# Varying a nanobody against ribosomal protein eL30

The target is archaeal large ribosomal subunit protein eL30: MDLNREIRQAVTTGKVILGPEKSLKSLKLGHAKSVILALNCSEAVRADIEHYAKLAGIPIHFYQGDSAELGLACGKPFLVSVMTVLDPGSSNILNIGGT

The starting nanobody is: QVQLVESGGGLVQPGGSLRLSCAASGFTSSEWLKLMMGWFRQAPGQGLEAVAAIIVGSGSTYYADSVKGRFTISRDNSKNTLYLQMNSLRAEDTAVYYCAASPAPPTSPSDDDEYWGQGTLVTVSS

A model of the two together, with the target as the first chain:
């Protein structure tokens, strides 16, 4: 799986939330299907995401790059420390952990 | 009014070089230093792909794996200008290249400050 292509396809064809505050809200509301964290996501944000993802049974995956690199993978010229998938669209992004 | 204007595109043979420039206007010096800027490209029939980016204030740079070692992003803070030096060009580098900018703080729910240029065509062909 080329993760960058699947991220881009989820952004263009599906529904994703970019940013820690909106992502936490979507987790609390039960709309999220998975979460992707940048490697430099702050410990405070990571702890909150992990807490609510566990309660909702939502998998968390770590992107192998910092927030600038994840933002670029989303096709955005801004930092993204948290990306939350609500609808994968035509992407295979919900299968990140698959063998 | 913020404006990004790309230049430097054209036709080049494989193995050749081009230097793209992106002149930014409408930013104060302090606003410029808070930007993340980057080059994105779109080949015919393909989605938009990030090529390289820079955090203007810190100078930290990022590159797509497909261009590492061949392309160099840089900026000139005195001219509010972003550059992309493209060496060892290949046919698959053919695309419209866009300059983009946004303030570098974490994205807020209502942040709409993405700025994009109109693009410059790079064609790599024999």
């Amino acid at each position: 799986m080329d993760l960058n292509r699947e991220i881009r396809q989820a952004v263009t064809t599906g529904k994703v939330i970019l940013g820690p505050e909106k992502s936490l809200k979507s987790l609390k509301l039960g709309h999220a299907k998975s979460v992707i964290l940048a490697l430099n996501c702050s410990e405070a944000v990571r702890a909150d995401i992990e807490h609510y993802a566990k309660l909702a049974g939502i998998p968390i995956h770590f992107y192998q790059g910092d927030s600038a690199e994840l933002g670029l993978a989303c096709g955005k010229p801004f930092l993204v420390s948290v990306m939350t998938v609500l609808d994968p669209g035509s992407s295979n992004i919900l299968n990140i952990g698959g063998t | 009014q913020v404006q990004l204007v790309e230049s430097g595109g054209g036709l080049v043979q494989p193995g050749g070089s081009l230097r793209l420039s992106c002149a930014a206007s409408g930013f104060t010096s302090s606003e410029w230093l808070k930007l993340m800027m980057g080059w994105f490209r779109q080949a015919p029939g393909q989605g938009l792909e990030a090529v390289a980016a820079i955090i203007v204030g810190s100078g930290s740079t990022y590159y797509a794996d497909s261009v590492k070692g061949r392309f160099t992003i840089s900026r000139d803070n005195s001219k509010n200008t972003l550059y992309l030096q493209m060496n060892s060009l290949r046919a698959e580098d053919t695309a419209v290249y866009y300059c983009a900018a946004s303030p570098a703080p974490p994205t807020s729910p209502s942040d709409d400050d993405e700025y994009w240029g109109q693009g410059t065509l790079v064609t790599v062909s024999s």

The site centres on the target's Lys76-Pro77-Phe78 loop and a neighbouring helix bearing Ala68, Glu69 and Leu72. The binder's Met36 and Phe40 span both, Tyr62 lies against the helix, and CDR3 covers the loop. Numbering is sequential along each chain and follows no antibody scheme. Every structure and outcome here is computed, not measured.

1. Problem: The starting nanobody is the first working design, and its CDR3 residue Ser102 rests against target Pro77 and Phe78. Tighter or looser binding after Ser102Leu? Solution: Much looser, by prediction. No reliable binding pose emerges, so new contacts cannot be read, but leucine may be too large to sit so close to the loop.

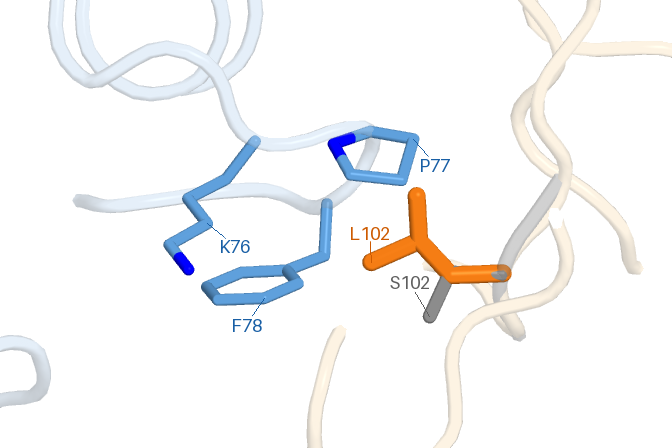
Ser102Leu, overlaid on the earlier pose near target Lys76, Pro77 and Phe78, with the old side chain gray, the new one orange and target residues blue. Each close-up shows one of several predicted models, with close polar atoms joined by dashes; the discussion ignores those that don't recur across predictions.

2. Problem: Binder Met36, in CDR1, contacts target Ala68, Leu72, Pro77 and Phe78, sharing the last two with Ser102. How would Met36Val with Ser102Gly change the interaction? Solution: It is predicted to weaken greatly. The variant has no dependable placement. Both substitutions shorten side chains and could leave gaps, but this trial cannot separate their effects.

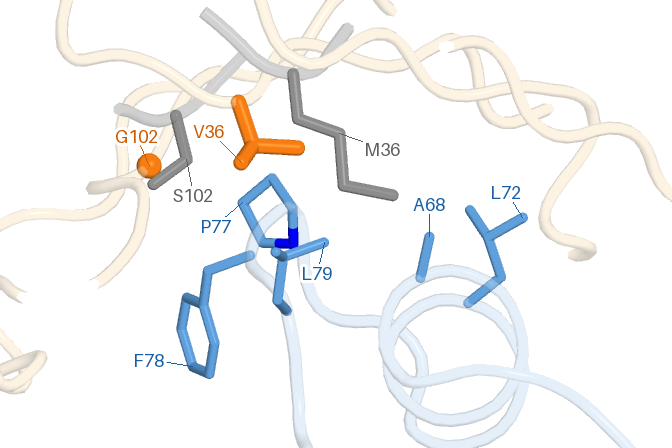
Met36Val and Ser102Gly beside target Ala68, Leu72 and Pro77 through Leu79.

3. Problem: Binder Ser102 meets target Pro77 and Phe78, while Thr107, further along CDR3, has no lasting contact. Does Ser102Trp with Thr107Tyr compromise binding? Solution: Yes, predicted binding suffers severely. The pose is uncertain. Crowding by the large tryptophan ring is plausible, although the tyrosine may contribute.

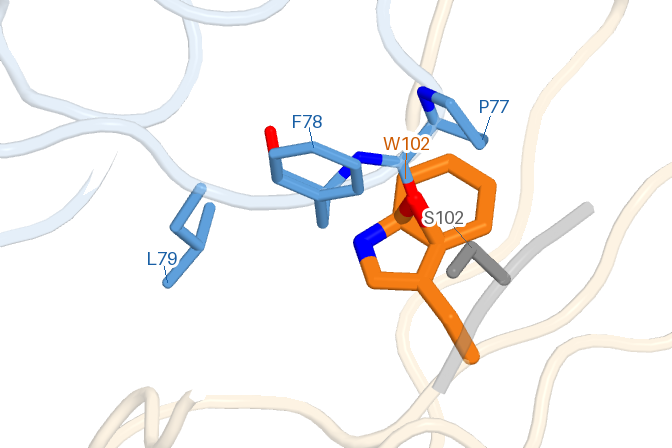
Ser102Trp beside target Pro77, Phe78 and Leu79.

4. Problem: Ser102Ile puts a branched hydrocarbon where the binder's serine touches target Pro77 and Phe78. Tighter or looser binding? Solution: Far looser binding is expected. No trustworthy pose is found. Isoleucine suits nonpolar neighbours chemically, which suggests that the obstacle is its size or shape.

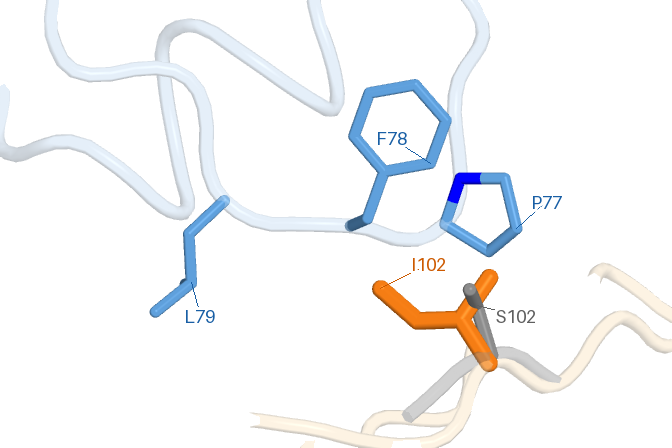
Ser102Ile, overlaid on the earlier pose near target Pro77, Phe78 and Leu79.

5. Problem: Binder Ile55, in CDR2, grazes target Leu79, and Ala101, in CDR3, grazes target Pro77. How would Ile55Thr with Ala101Gln change the interaction? Solution: The prediction is a large weakening. There is no clear pose, and such faint original contacts do not explain the loss. Either polar replacement might disturb the binder's own loops.

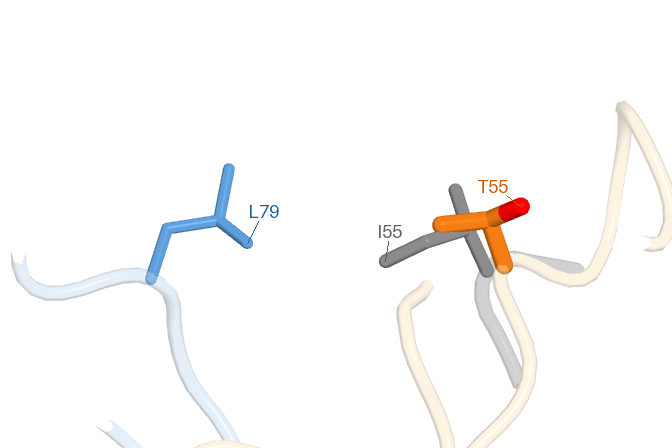
Ile55Thr, overlaid on the earlier pose near target Leu79.

6. Problem: Binder Met36 reaches from target Ala68 and Leu72 across to Pro77 and Phe78. Does Met36Val alone compromise binding? Solution: Yes, modelled binding falls sharply. The complex has no settled arrangement. Valine is also hydrophobic, but it is short and branched, and probably cannot bridge helix and loop as flexible methionine does.

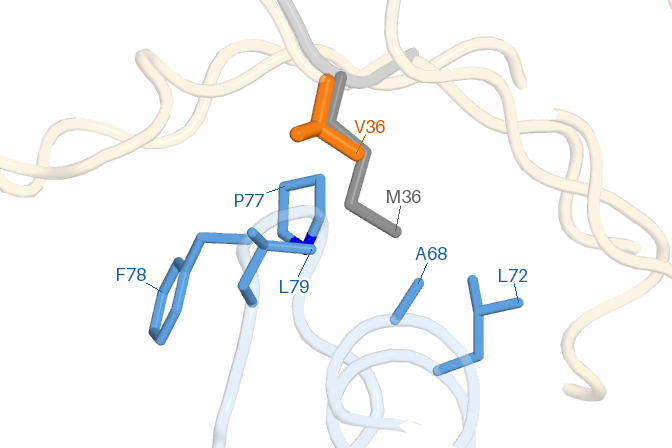
Met36Val beside target Ala68, Leu72 and Pro77 through Leu79.

7. Problem: Ser102Arg replaces the binder's serine against target Pro77 and Phe78 with a long, positive side chain. Tighter or looser binding? Solution: Much looser, as computed. The placement is again unreliable. Arginine fares like leucine and isoleucine despite its different chemistry, pointing to bulk as the shared difficulty.

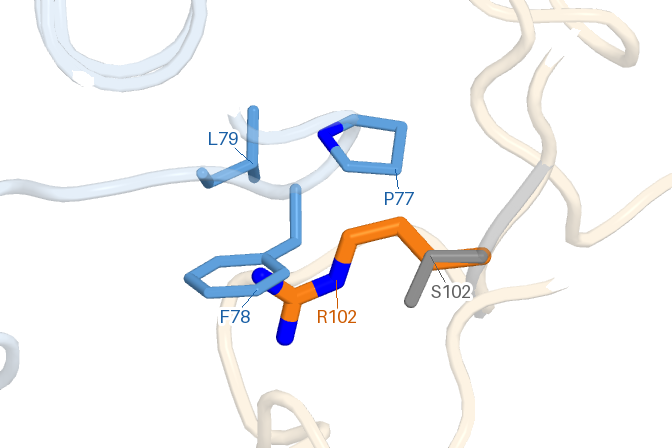
Ser102Arg, overlaid on the earlier pose near target Pro77, Phe78 and Leu79.

8. Problem: Binder Glu114, in CDR3, forms a salt bridge with target Lys76 and leans on Pro77 and Phe78. How would Glu114Tyr change the interaction? Solution: It is expected to weaken greatly. No credible pose results. Neutral tyrosine cannot keep the charge pairing, a likely cost, and its ring may also fit poorly.

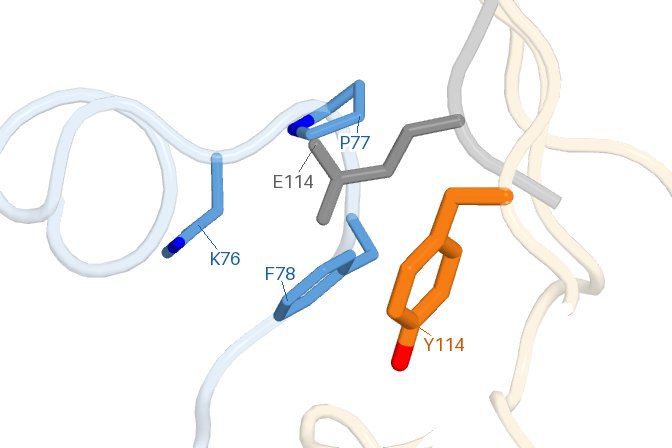
Glu114Tyr beside target Lys76, Pro77 and Phe78.

9. Problem: Binder Pro105, in CDR3, makes no consistent contact with the target. Does Pro105Glu compromise binding? Solution: No, it is a large predicted improvement, and the variant becomes the working design. Glu105 lies against target Leu79, and binder Ala104 gains both packing and a backbone-to-backbone hydrogen bond with that leucine. No new salt bridge appears, so removing proline's rigid ring may matter more than adding charge, freeing CDR3 to settle along the target.

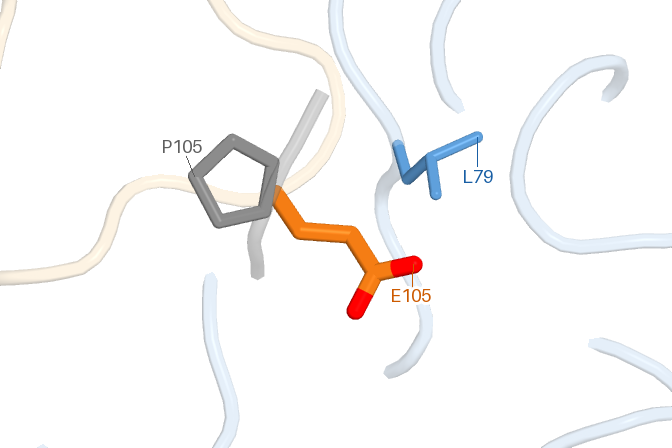
Pro105Glu beside target Leu79.

10. Problem: Binder Ser102 sits against target Pro77 and Phe78, and its neighbour Pro103 only brushes Phe78. Tighter or looser binding after Ser102Gly with Pro103Tyr? Solution: Tighter, by prediction, and both join the working design. Gly102 makes a main-chain hydrogen bond with the backbone of Pro77, while Tyr103 still only brushes Phe78. Glycine may allow a closer approach, and losing proline may relax the loop, but neither can be credited alone.

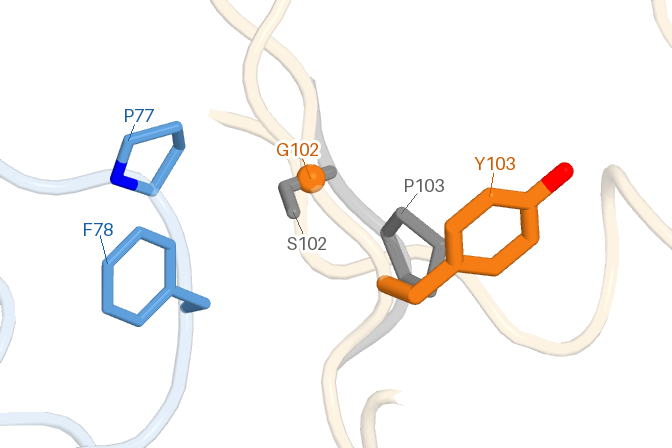
Ser102Gly and Pro103Tyr beside target Pro77 and Phe78.

11. Problem: Binder Ala101 has only a glancing contact with target Pro77. How would Ala101Val change the interaction? Solution: Predicted binding stays about the same, and the working design keeps alanine. Valine touches Pro77 just as lightly, so its extra carbons seem to find little of the target to cover.

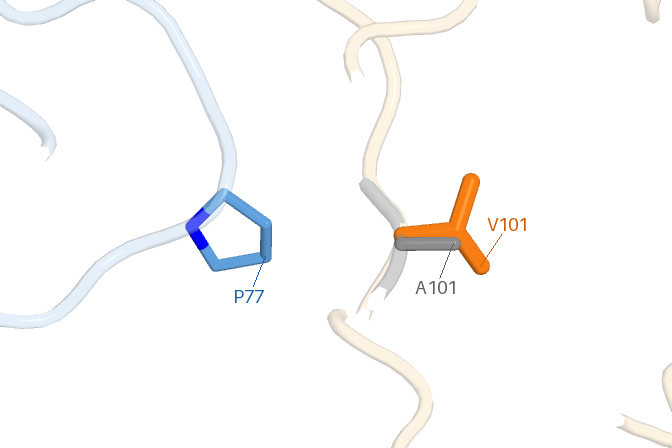
Ala101Val beside target Pro77.

12. Problem: Binder Ser108, in CDR3, has no stable partner on the target. Does Ser108Asp compromise binding? Solution: No, computed binding improves, and the substitution is carried forward. Asp108 nestles against target Gly19, Pro20, Glu21 and Lys22, hydrogen bonding to the backbone of the last two. Binder Pro109 gains contact with target Leu18 and Phe78, and binder Trp116 with target Pro77. Aspartate suits the exposed backbone NH groups at the start of a helix, which probably outweighs repulsion from nearby Glu21.

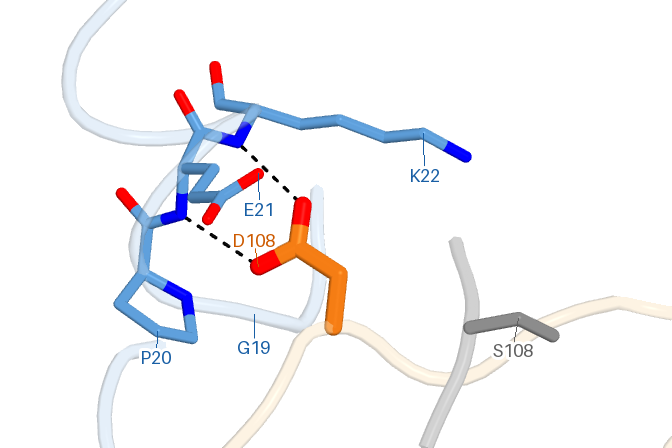
Ser108Asp beside target Gly19 through Lys22, with the old binder overlaid on the new pose.

13. Problem: In CDR3, Ala104 contacts target Leu79, and Pro109 contacts target Leu18 and Phe78. Tighter or looser binding after Ala104Tyr with Pro109Gln? Solution: Looser, as modelled, so neither is kept. Tyr104 still meets Leu79, but Gln109 trades proline's nonpolar contacts for a backbone hydrogen bond to target Lys22, and binder Asp108 loses its packing against Gly19 and Pro20. The lost packing may explain the decline, though the tyrosine's bulk could share the blame.

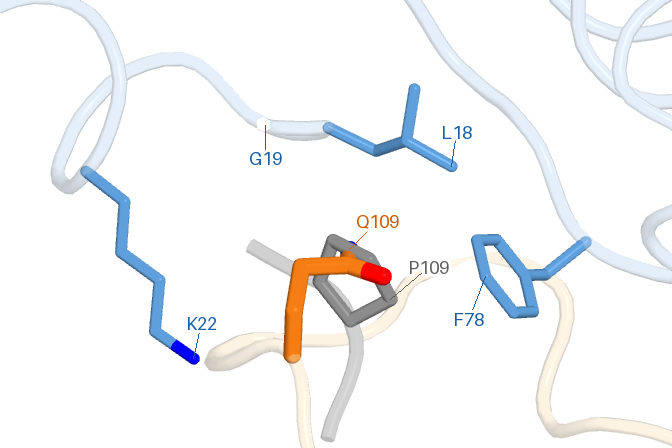
Pro109Gln beside target Leu18, Gly19, Lys22 and Phe78.

14. Problem: Binder Met36 spans target Ala68, Leu72, Pro77 and Phe78, while binder Pro109 rests on Leu18 and Phe78. How would Met36Thr with Pro109Ala change the interaction? Solution: A large weakening is predicted. Thr36 reaches only target Pro77 and Leu79, and Ala109 just skims Glu21. Binder Tyr62, Ala104 and Asp108 lose packing against target Leu72, Leu79 and Gly19, respectively. Binder Glu105 gains packing with target Pro20, Leu79 and Val80, which apparently cannot make up for what the shorter side chains give away.

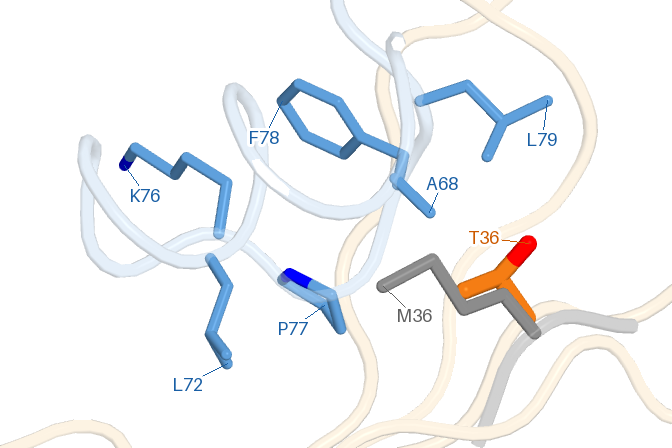
Met36Thr beside target Ala68, Leu72 and Lys76 through Leu79.

15. Problem: In the working design, Tyr103 lightly touches target Pro77, Phe78 and Leu79, and Glu105 now only grazes Leu79. Does Tyr103Ser with Glu105Gln compromise binding? Solution: No, predicted binding roughly matches that of the working design, which stays unchanged. Ser103 forms a backbone-to-backbone hydrogen bond with Leu79, while binder Ala104 loses its packing there. These effects may cancel, and neither the ring at 103 nor the charge at 105 appears essential.

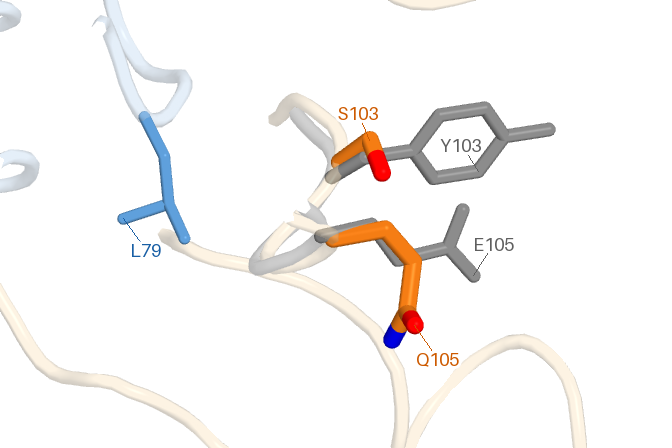
Tyr103Ser and Glu105Gln beside target Leu79.

16. Problem: Binder Met36 contacts target Ala68, Leu72, Pro77 and Phe78, while Tyr103 skims the target loop. Tighter or looser binding after Met36Val with Tyr103Asp? Solution: Far looser, by prediction. Val36 contacts Pro77, Phe78 and Leu79 but misses the helix, and Asp103 only brushes Phe78. Binder Tyr62, Ala104 and Asp108 lose packing against target Leu72, Leu79 and Pro20, respectively. Valine's short reach is the likelier cause, given trial 6, although aspartate may add to it.

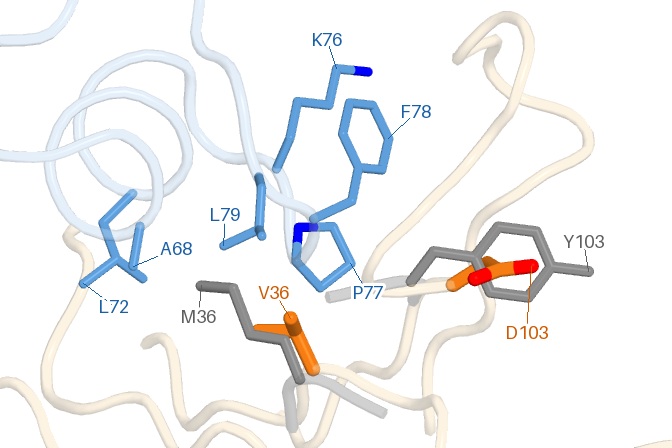
Met36Val and Tyr103Asp beside target Ala68, Leu72 and Lys76 through Leu79.

17. Problem: Binder Trp32, in CDR1, has no persistent target contact, while Gly102 hydrogen bonds to the backbone of target Pro77. How would Trp32Phe with Gly102Leu change the interaction? Solution: It is expected to weaken greatly. The binder cannot be placed with confidence. Leucine probably crowds the target loop, in keeping with trial 1, but an effect of Trp32Phe cannot be excluded.

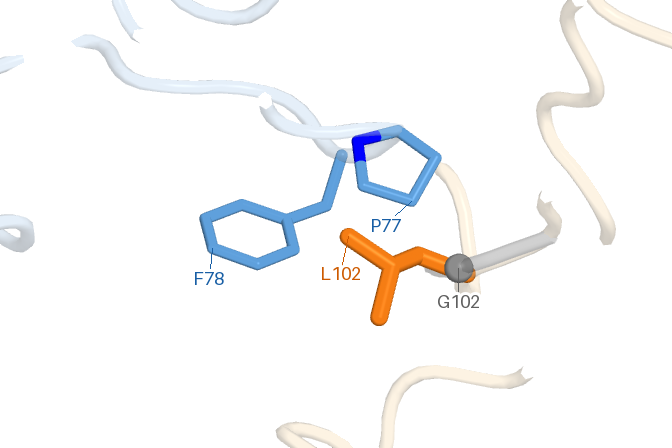
Gly102Leu, overlaid on the earlier pose near target Pro77 and Phe78.

The best design overall comes from trial 12. It carries Ser102Gly, Pro103Tyr, Pro105Glu and Ser108Asp, and is predicted to bind far better than the start. Its sequence is: QVQLVESGGGLVQPGGSLRLSCAASGFTSSEWLKLMMGWFRQAPGQGLEAVAAIIVGSGSTYYADSVKGRFTISRDNSKNTLYLQMNSLRAEDTAVYYCAAGYAEPTDPSDDDEYWGQGTLVTVSS

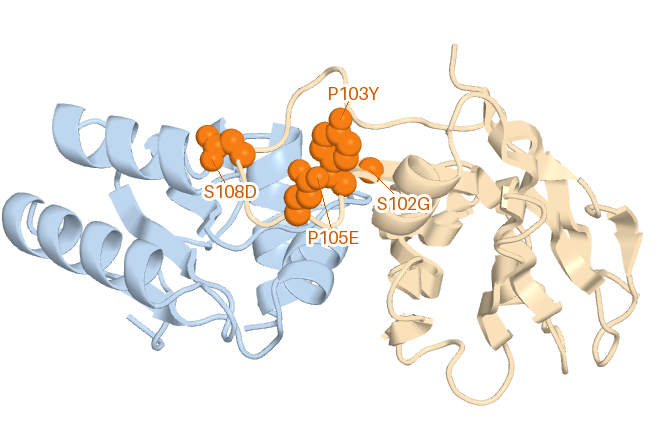
The final complex, with the target pale blue, the binder pale orange and the side chains that differ from the start as orange spheres.

Against this target, the predictions favor nonpolar cover over Leu72, Pro77 and Phe78. A long, flexible methionine at binder position 36 bridges that surface. Binder Phe40, Ala50, Ala53, Tyr62, Ala100 and Trp116 add packing, and Tyr62 and Leu48 hydrogen bond to target Asp66 and Arg8, respectively, although no trial tests these positions.

In CDR3, the predictions favor a tiny residue at 102, with glycine allowing backbone pairing to target Pro77, and a residue more flexible than proline at 105, beside Ala104's contact with target Leu79. They also favor aspartate at 108 against the backbone of target Glu21 and Lys22, glutamate at 114 opposite target Lys76, and probably proline at 109. Binder positions 101 and 103 tolerate some variation. The changes to avoid are bulk at 102, a short branched residue at 36, and trading the acid at 114 for a neutral ring.